Nanobody variants against a bacterial SRPBCC domain-containing protein

Target sequence: MIPRPDHHKRPLACSCERVVSTSPELLFEAWTIGFDRWFAQPGTLAMQAEPGRPFFFYNREEWGRHPHYGRFLALDEARLIEMTWLTGDGSDVGTQGAETILKISLESVAEGTLVNLHHSGFVSEASRDAHAENWPLALDELANALAD

Starting nanobody (VHH): QVQLVESGGGLVQAGGSLRLSCAASGRTSSTKYMGWFRQAPGKEREIVGAINLDDDKTYYADSVRGRVTISRDYAQNTVYLQMNSLKPEDTAVYYCAATERWIIFRLGLESVFDYWGQGTQVTVSS

Co-folded model of the target and the binder:
């Protein structure tokens, strides 16, 4: 059993969802070894996509680039990616050293794949609200990156 | 709720300089970033740069890095875009934009910005 962070003192969470017109297999890849197609700066992705193993990358933003890192908690091919999620941007809206949990669930639907994102364990409402506002933008970029 | 007015555009020779101003008014206390975008004829609108109003950190697109500077006047609630070494390809309508969102994914996305000015024309002649 992979150790999980204890969030009983950090109950803050956010969720969003998006239907993406592609397969659950391609989306699973995008949230693991394919982060550099849409989120991670190419060349910065260090990752072992196995439960308990770490990942590290810089986001693609050329002038707000900062590290993103954590460890995988659960991986179920084409169905589930669950990882701890930490950022090192130094801002009040980052994770500030706390292990948050990011959970991605993938479900086949008529128009493609429903991506459900749940992000929990934030240190503050400011951090939770900033992530809640930003994840939909990220999912739109994911959809754009996988569109052909 | 937030109104943005650009000024300072005009005609300038290649190699010249120009300073654009963006005056913000209304309910500005929740604004987190202000930025500059431009749209050249026949092209999509693109970011030029932005400033975080909380810590004054600035961000610049690669196409203009080293040639532009963003600064602000706290008393006048105004953000400036100083452009140097101007080239004909800098010809565009320049827009001021603002957002009340903290941006942690990607600041250069146009959809992040909720408030926009009317734009000011900059023309760089060869």
């Amino acid at each position: 059993m992979i150790p999980r962070p204890d969030h009983h003192k950090r109950p803050l969470a956010c969720s969003c969802e998006r239907v993406v017109s592609t397969s659950p297999e391609l989306l699973f890849e995008a949230w693991t070894i394919g982060f550099d197609r849409w989120f991670a700066q190419p060349g910065t992705l260090a990752m072992q996509a196995e439960p308990g193993r770490p990942f590290f990358f810089y986001n693609r933003e050329e002038w707000g680039r900062h590290p993103h890192y954590g460890r995988f908690l659960a991986l179920d091919e084409a169905r589930l990616i669950e990882m701890t999620w930490l950022t090192g941007d130094g801002s009040d809206v980052g994770t500030q050293g706390a292990e948050t949990i990011l959970k991605i669930s993938l479900e086949s639907v008529a128009e493609g794949t429903l991506v459900n994102l749940h992000h929990s364990g934030f240190v503050s409402e400011a951090s939770r609200d900033a992530h809640a506002e930003n994840w939909p933008l990220a999912l739109d970029e994911l959809a754009n990156a996988l569109a052909d | 709720q937030v109104q943005l007015v650009e000024s300072g555009g005009g005609l300038v020779q290649a190699g010249g300089s120009l300073r654009l101003s963006c005056a913000a008014s209304g309910r500005t206390s929740s604004t987190k970033y202000m930025g500059w975008f431009r749209q050249a004829p026949g092209k999509e609108r693109e970011i030029v740069g932005a400033i975080n109003l909380d810590d004054d950190k600035t961000y610049y697109a690669d196409s203009v890095r080293g040639r532009v500077t963003i600064s602000r006047d706290y008393a006048q609630n105004t953000v400036y875009l100083q452009m140097n070494s101007l080239k004909p390809e800098d010809t565009a309508v320049y827009y001021c934009a603002a957002t009340e969102r903290w941006i942690i994914f990607r600041l250069g996305l146009e959809s992040v910005f909720d408030y926009w000015g009317q734009g000011t024309q900059v023309t760089v002649s060869s």

The site combined a helical face of the target (Ala130 to Glu141) with strand residues such as His68 and loops bearing Trp38, Phe39, Asn59 to Gly64, and Val93. The binder engaged it mostly through CDR3. Residues are numbered sequentially along each chain, not by an antibody scheme. All structures and binding changes here were predicted, not measured. Each mutant was made from, and compared with, the best design so far, called the incumbent.

Mutant 1. Y59L/I104L/R106Q was flagged for a predicted affinity gain. In CDR3, Arg106 had formed a salt bridge with target Glu141; Gln106 instead hydrogen-bonded to target Asn59 and the backbone of Trp63 and Gly64. Leu104 kept the isoleucine's contacts, while Leu59 in CDR2 held target Trp63 but lost Gly64. The pose shifted, bringing binder Phe105 against target His131 and Trp135, so no single mutation could be credited. This became the incumbent.

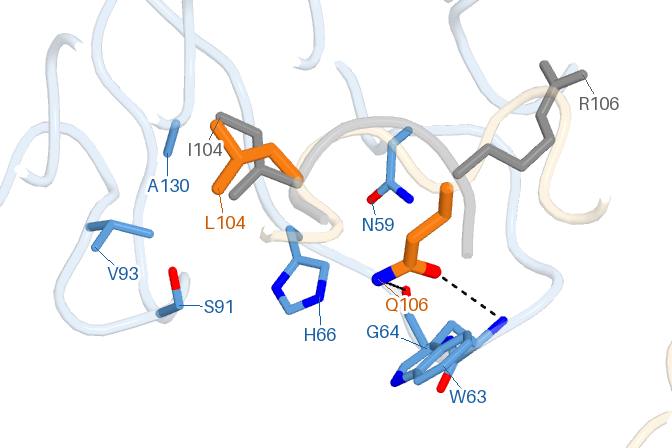
I104L/R106Q near target Asn59, Trp63, Gly64 and Val93, with old side chains gray, new ones orange and target residues blue. The close-ups each come from a single predicted structure, whose polar contacts are dashed; the text counts only contacts that most of the models share.

Mutant 2. Upon L59Y/Q106G, the complex was predicted to form less readily. Binder Leu59 had rested on target Trp63, and glycine removed the side chain with which Gln106 bonded to that loop. No reliable pose emerged to show which change mattered, and the incumbent stayed.

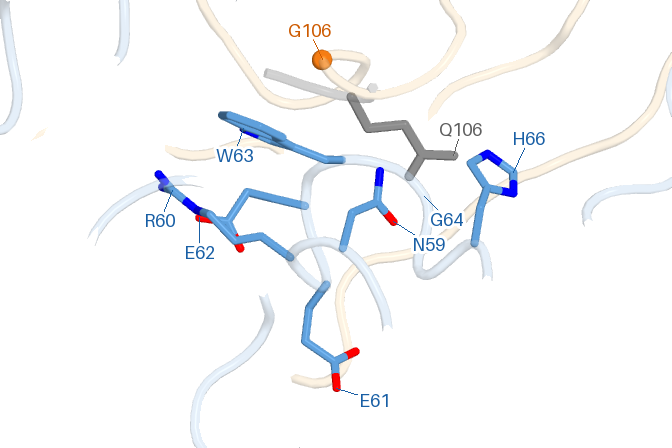
Q106G beside the target loop from Asn59 to His66.

Mutant 3. For L104I/F105W/L107F, predicted binding improved. Trp105 kept the phenylalanine's contacts with target Phe39, His131, Asn134, Trp135 and Ala138, and added a hydrogen bond to His68, which an indole NH can donate and a phenyl ring cannot. Phe107 extended the leucine's reach to target Trp38 and Leu137, while Ile104 lost Val93. The larger aromatics plausibly filled the site better, and all three mutations were carried forward.

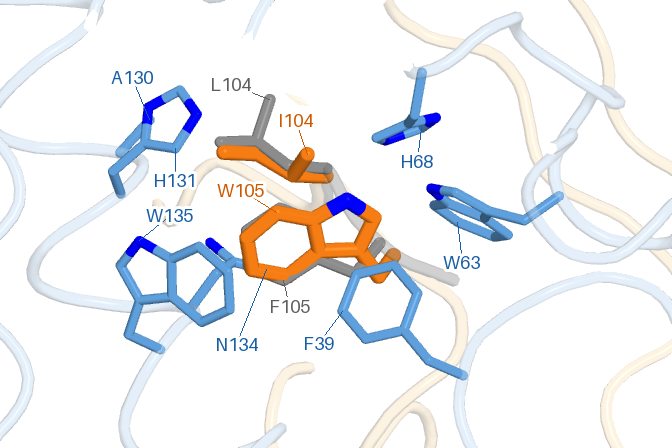
F105W/L104I with target Phe39, His68, His131, Asn134 and Trp135.

Mutant 4. With W105F/Q106F/F107L, the binder likely ranked below the incumbent in predicted affinity. Phe105 lost the bond to target His68, and Leu107 lost Leu137 and Glu141. Phe106 lay against target Trp63 and His66, giving up the glutamine's hydrogen bond, which in the incumbent went to the Phe39 backbone. This fitted a preference for the larger residues at 105 and 107, though Phe106 could also have contributed.

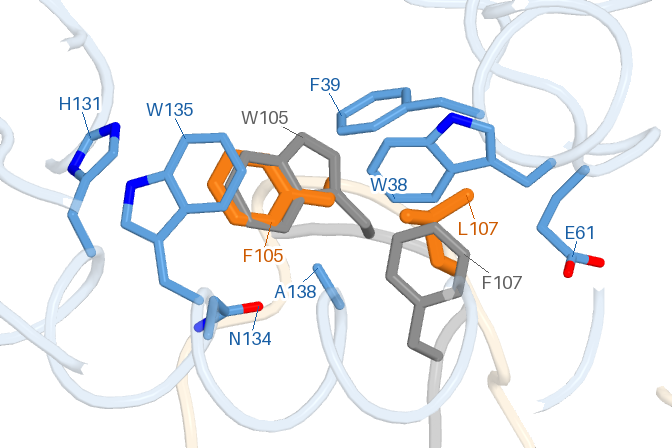
W105F/F107L among target Trp38, Phe39, Trp135 and Ala138.

Mutant 5. Modeling suggested that, upon A50F/W105T, the binder lost much of its affinity. No dependable pose was found. Threonine was probably too small to replace binder Trp105 between target Phe39 and the helix, and phenylalanine may have crowded target Trp63, which Ala50 in CDR2 already touched.

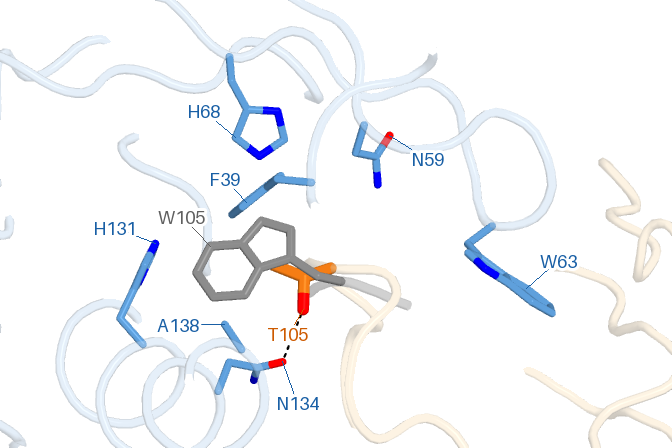
W105T with target Phe39, His68, His131 and Asn134.

Mutant 6. When Y33F/Q106G was engineered in, the model made the binder a tighter partner. In CDR1, Tyr33 had only grazed target Trp63, whereas Phe33, lacking the hydroxyl, packed against it. Gly106 gave up the glutamine's contacts with target Phe39 and Arg60 and merely brushed Glu61 and Trp63. Better ring packing or a freer CDR3 backbone may have compensated. Both mutations were kept, although Q106G had been part of a loss in mutant 2.

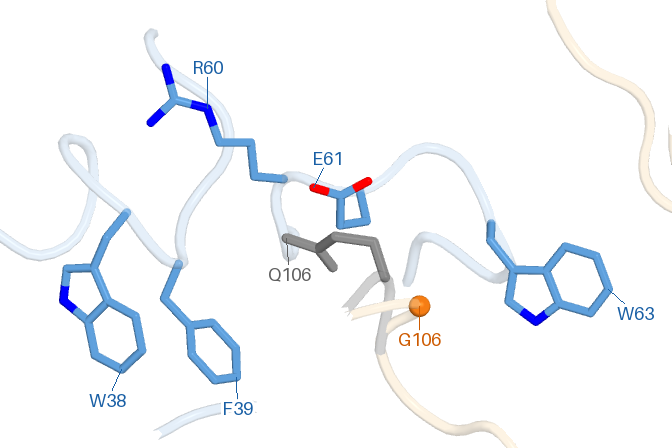
Q106G near target Phe39, Arg60, Glu61 and Trp63.

Mutant 7. F107I/L109F was flagged for a large predicted affinity loss. Binder Phe107 had spanned target Phe39, Glu61, Leu137, Ala138 and Glu141, and Leu109 had leaned on Trp63. Neither replacement held a stable contact, suggesting that shape mattered here beyond hydrophobicity.

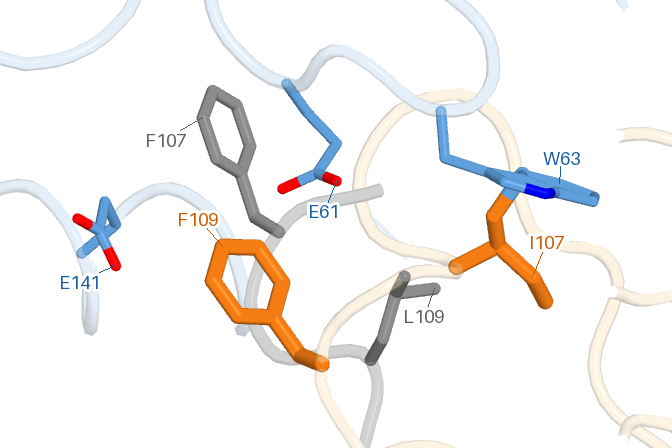
F107I/L109F near target Glu61, Trp63 and Glu141, with the old binder laid onto the new pose.

Mutant 8. Upon L59Y/S111L, the modeled complex formed more readily. In CDR3, Ser111 had scarcely reached target Leu137, whereas Leu111 packed against it, a natural pairing of nonpolar side chains. Tyr59 kept the leucine's contact with target Trp63 and lost Glu62. The added packing at 111 was the likelier cause, though it was not isolated. The pair entered the incumbent.

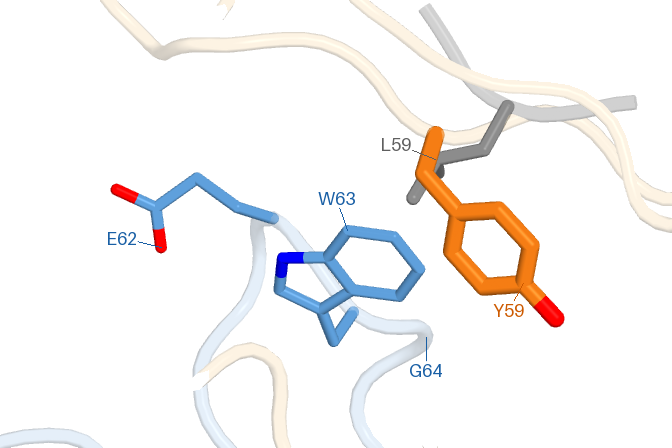
L59Y beside target Glu62, Trp63 and Gly64.

Mutant 9. For D54L/I104M/G106P, predicted binding stayed about where it was. Leu54 in CDR2 removed a like-charge pairing with target Asp92 but found no lasting contact. Met104 kept the isoleucine's contacts and added a backbone hydrogen bond to target Asn59, and Pro106 packed on Arg60, Glu62 and Trp63. These apparent gains brought no net benefit, for reasons the contacts did not reveal, and the incumbent was retained.

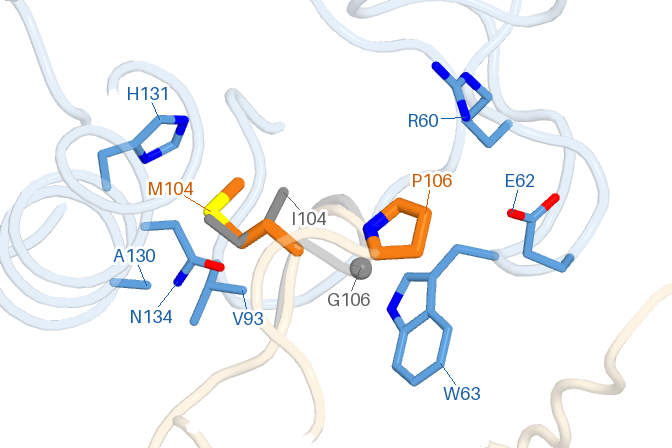
I104M/G106P with target Arg60, Glu62, Trp63, His131 and Asn134.

Mutant 10. With I104P/W105Y/F107Y, the binder ranked far below the incumbent in predicted affinity. It had no credible pose. Proline lacks a backbone NH and may have broken the main-chain bond from position 104 to target Asn134. Tyr105 might not have reached target His68 as tryptophan did, and Tyr107 brought a hydroxyl to a largely nonpolar patch.

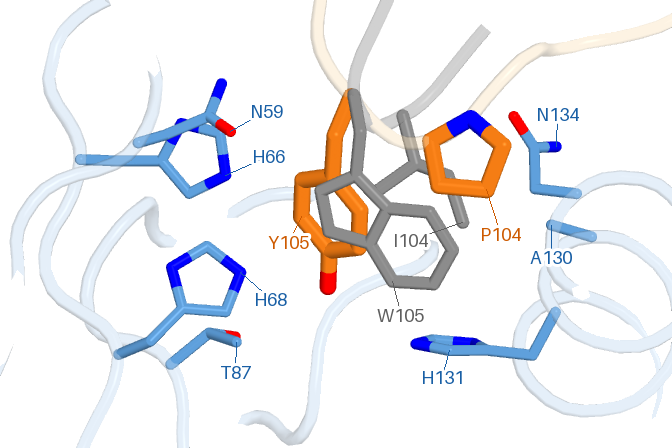
W105Y/I104P laid onto the earlier design's pose, near target His68, His131 and Asn134.

Mutant 11. Modeling suggested that, upon W105D/F107L, affinity fell sharply. Again no pose could be trusted. Leu107 had been compatible with docking in earlier designs, so suspicion fell mainly on Asp105, a small charged residue replacing a ring that had lain against target Phe39 and Trp135.

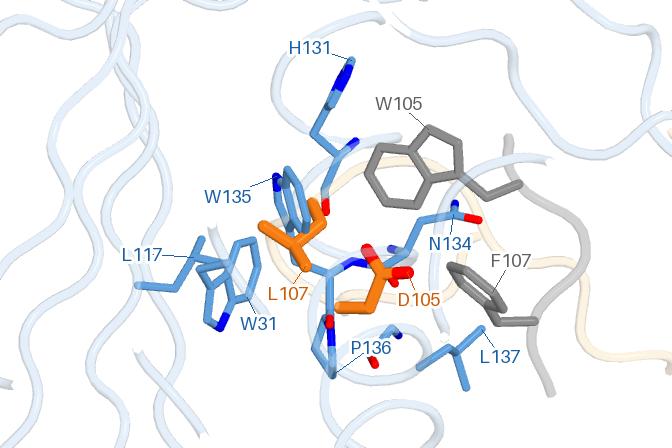
W105D/F107L laid onto the earlier design's pose, near target His131, Trp135, Leu137 and Ala138.

Mutant 12. With F33P/G106Q engineered in, the target was predicted to find the binder a much looser partner. Pro33 still touched target Trp63, and Gln106 packed on Glu61 and Trp63, so the contacts did not explain the drop. Since earlier incumbents had carried Gln106, proline distorting CDR1 was a reasonable guess.

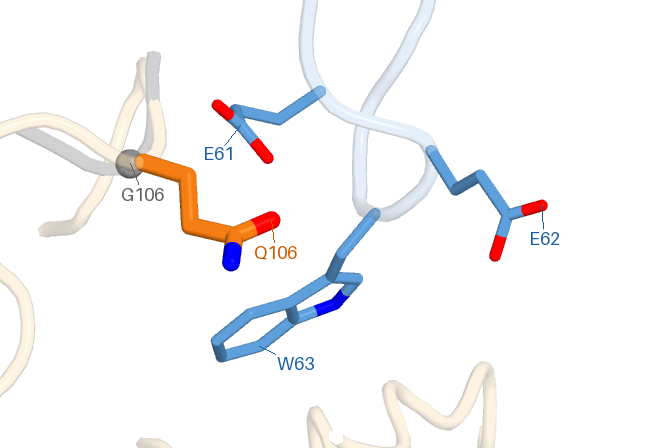
G106Q against target Glu61, Glu62 and Trp63.

Mutant 13. Y59F/L109Y was flagged for a predicted affinity loss. Both binder positions stayed on target Trp63, and Phe59 added Glu62 and Gly64. Binder Ile47 gained contact with Trp63 while Phe33 lost it, hinting that a bulkier residue at 109 rearranged the packing unfavorably.

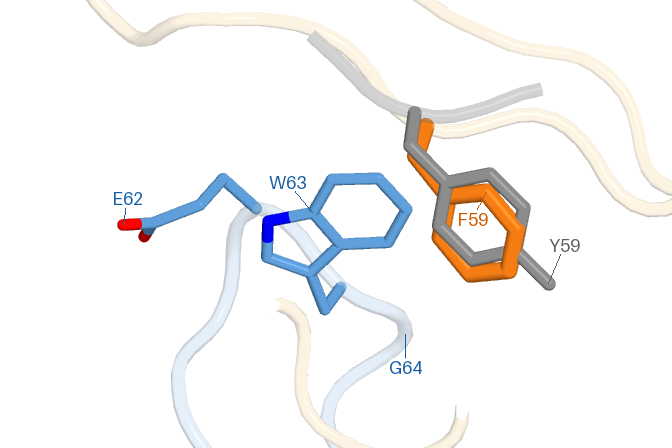
Y59F next to target Glu62, Trp63 and Gly64.

Mutant 14. Upon W102F/F107A/L109M, the complex was expected to form far less readily. No convincing pose remained. Binder Trp102 had covered target Val93 and Ala130, and Leu109 had touched Trp63. Ala107 was the most drastic change, deleting the ring between target Phe39 and the helix, but the three effects could not be separated.

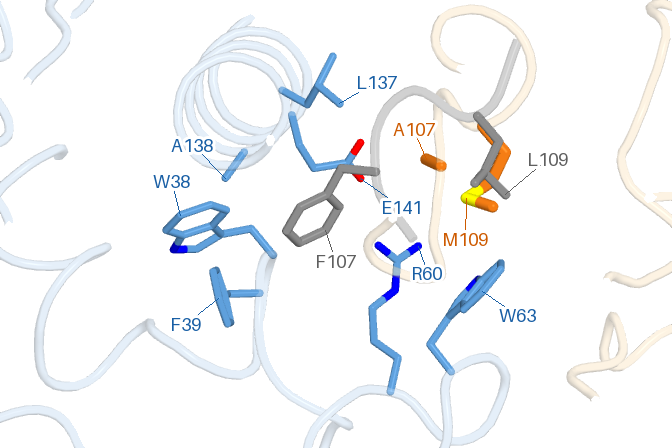
F107A/L109M laid onto the earlier design's pose, near target Phe39, Trp63, Leu137 and Glu141.

Mutant 15. For I104V/G106T, predicted binding got much worse. The model could not place the binder with confidence. Valine offered less surface to target Ala130, His131 and Asn134 than isoleucine, leucine or methionine had. Position 106 had accepted several side chains, so any harm from threonine may have come from its β-branching.

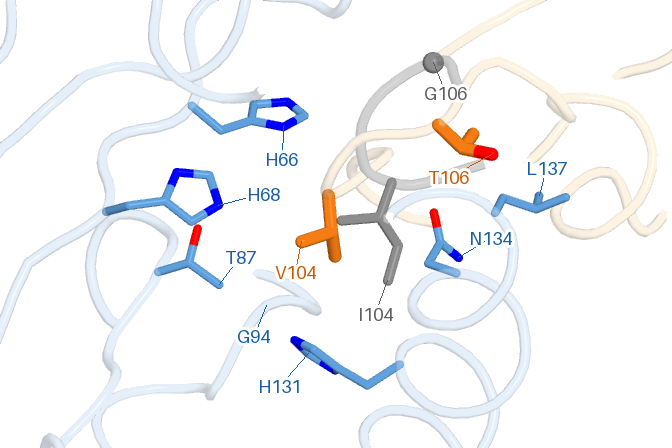
I104V/G106T with target His66, His68, His131 and Asn134.

Mutant 16. With F33L/L111V/V112T, the binder's predicted affinity ranked far below the incumbent's. Leu33 lost steady contact with target Trp63, and the shorter Val111 only skimmed Leu137, as did position 112 before and after. Weakening both contacts gained in mutants 6 and 8 probably accounted for the drop.

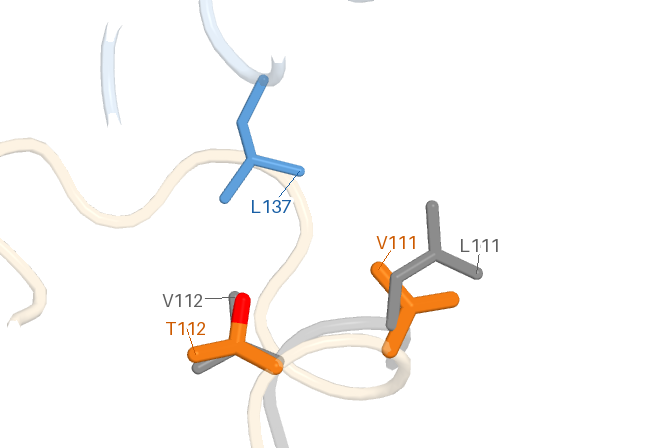
L111V/V112T beside target Leu137.

The best design overall was mutant 8, which differed from the start by Y33F/F105W/R106G/L107F/S111L. It had a confidently modeled interface and was predicted to bind far better than the starting nanobody.

Final sequence: QVQLVESGGGLVQAGGSLRLSCAASGRTSSTKFMGWFRQAPGKEREIVGAINLDDDKTYYADSVRGRVTISRDYAQNTVYLQMNSLKPEDTAVYYCAATERWIIWGFGLELVFDYWGQGTQVTVSS

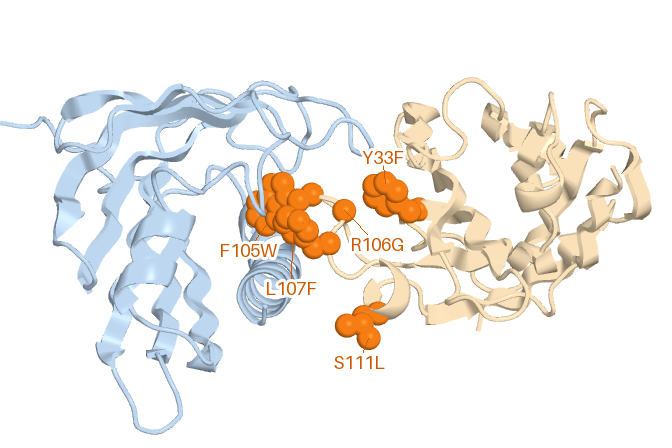
The final complex, with the target pale blue, the binder pale orange and side chains differing from the start as orange spheres.

The predictions favored an interface carried by large hydrophobic CDR3 residues, although every mutation was tested in combination. Binder Trp105 packed between target Phe39 and the helix while bonding to His68, and Phe107 covered Phe39, Leu137 and Ala138. Binder Trp102 and Ile104 made backbone hydrogen bonds to target Asn134, with leucine or methionine also tolerated at 104. Leu111 suited target Leu137. Target Trp63 formed a second anchor, best surrounded by binder Phe33, Ala50, Tyr59, Ile103 and Leu109.

Position 106 needed neither a salt bridge nor a side chain, and removing the like charge at 54 brought no evident benefit. The combinations to avoid, by these predictions, included those with smaller or polar residues at 105 or 107, aromatics at 50 or 109, proline at 33 or 104, valine at 104 with threonine at 106, or shorter side chains at 33 and 111.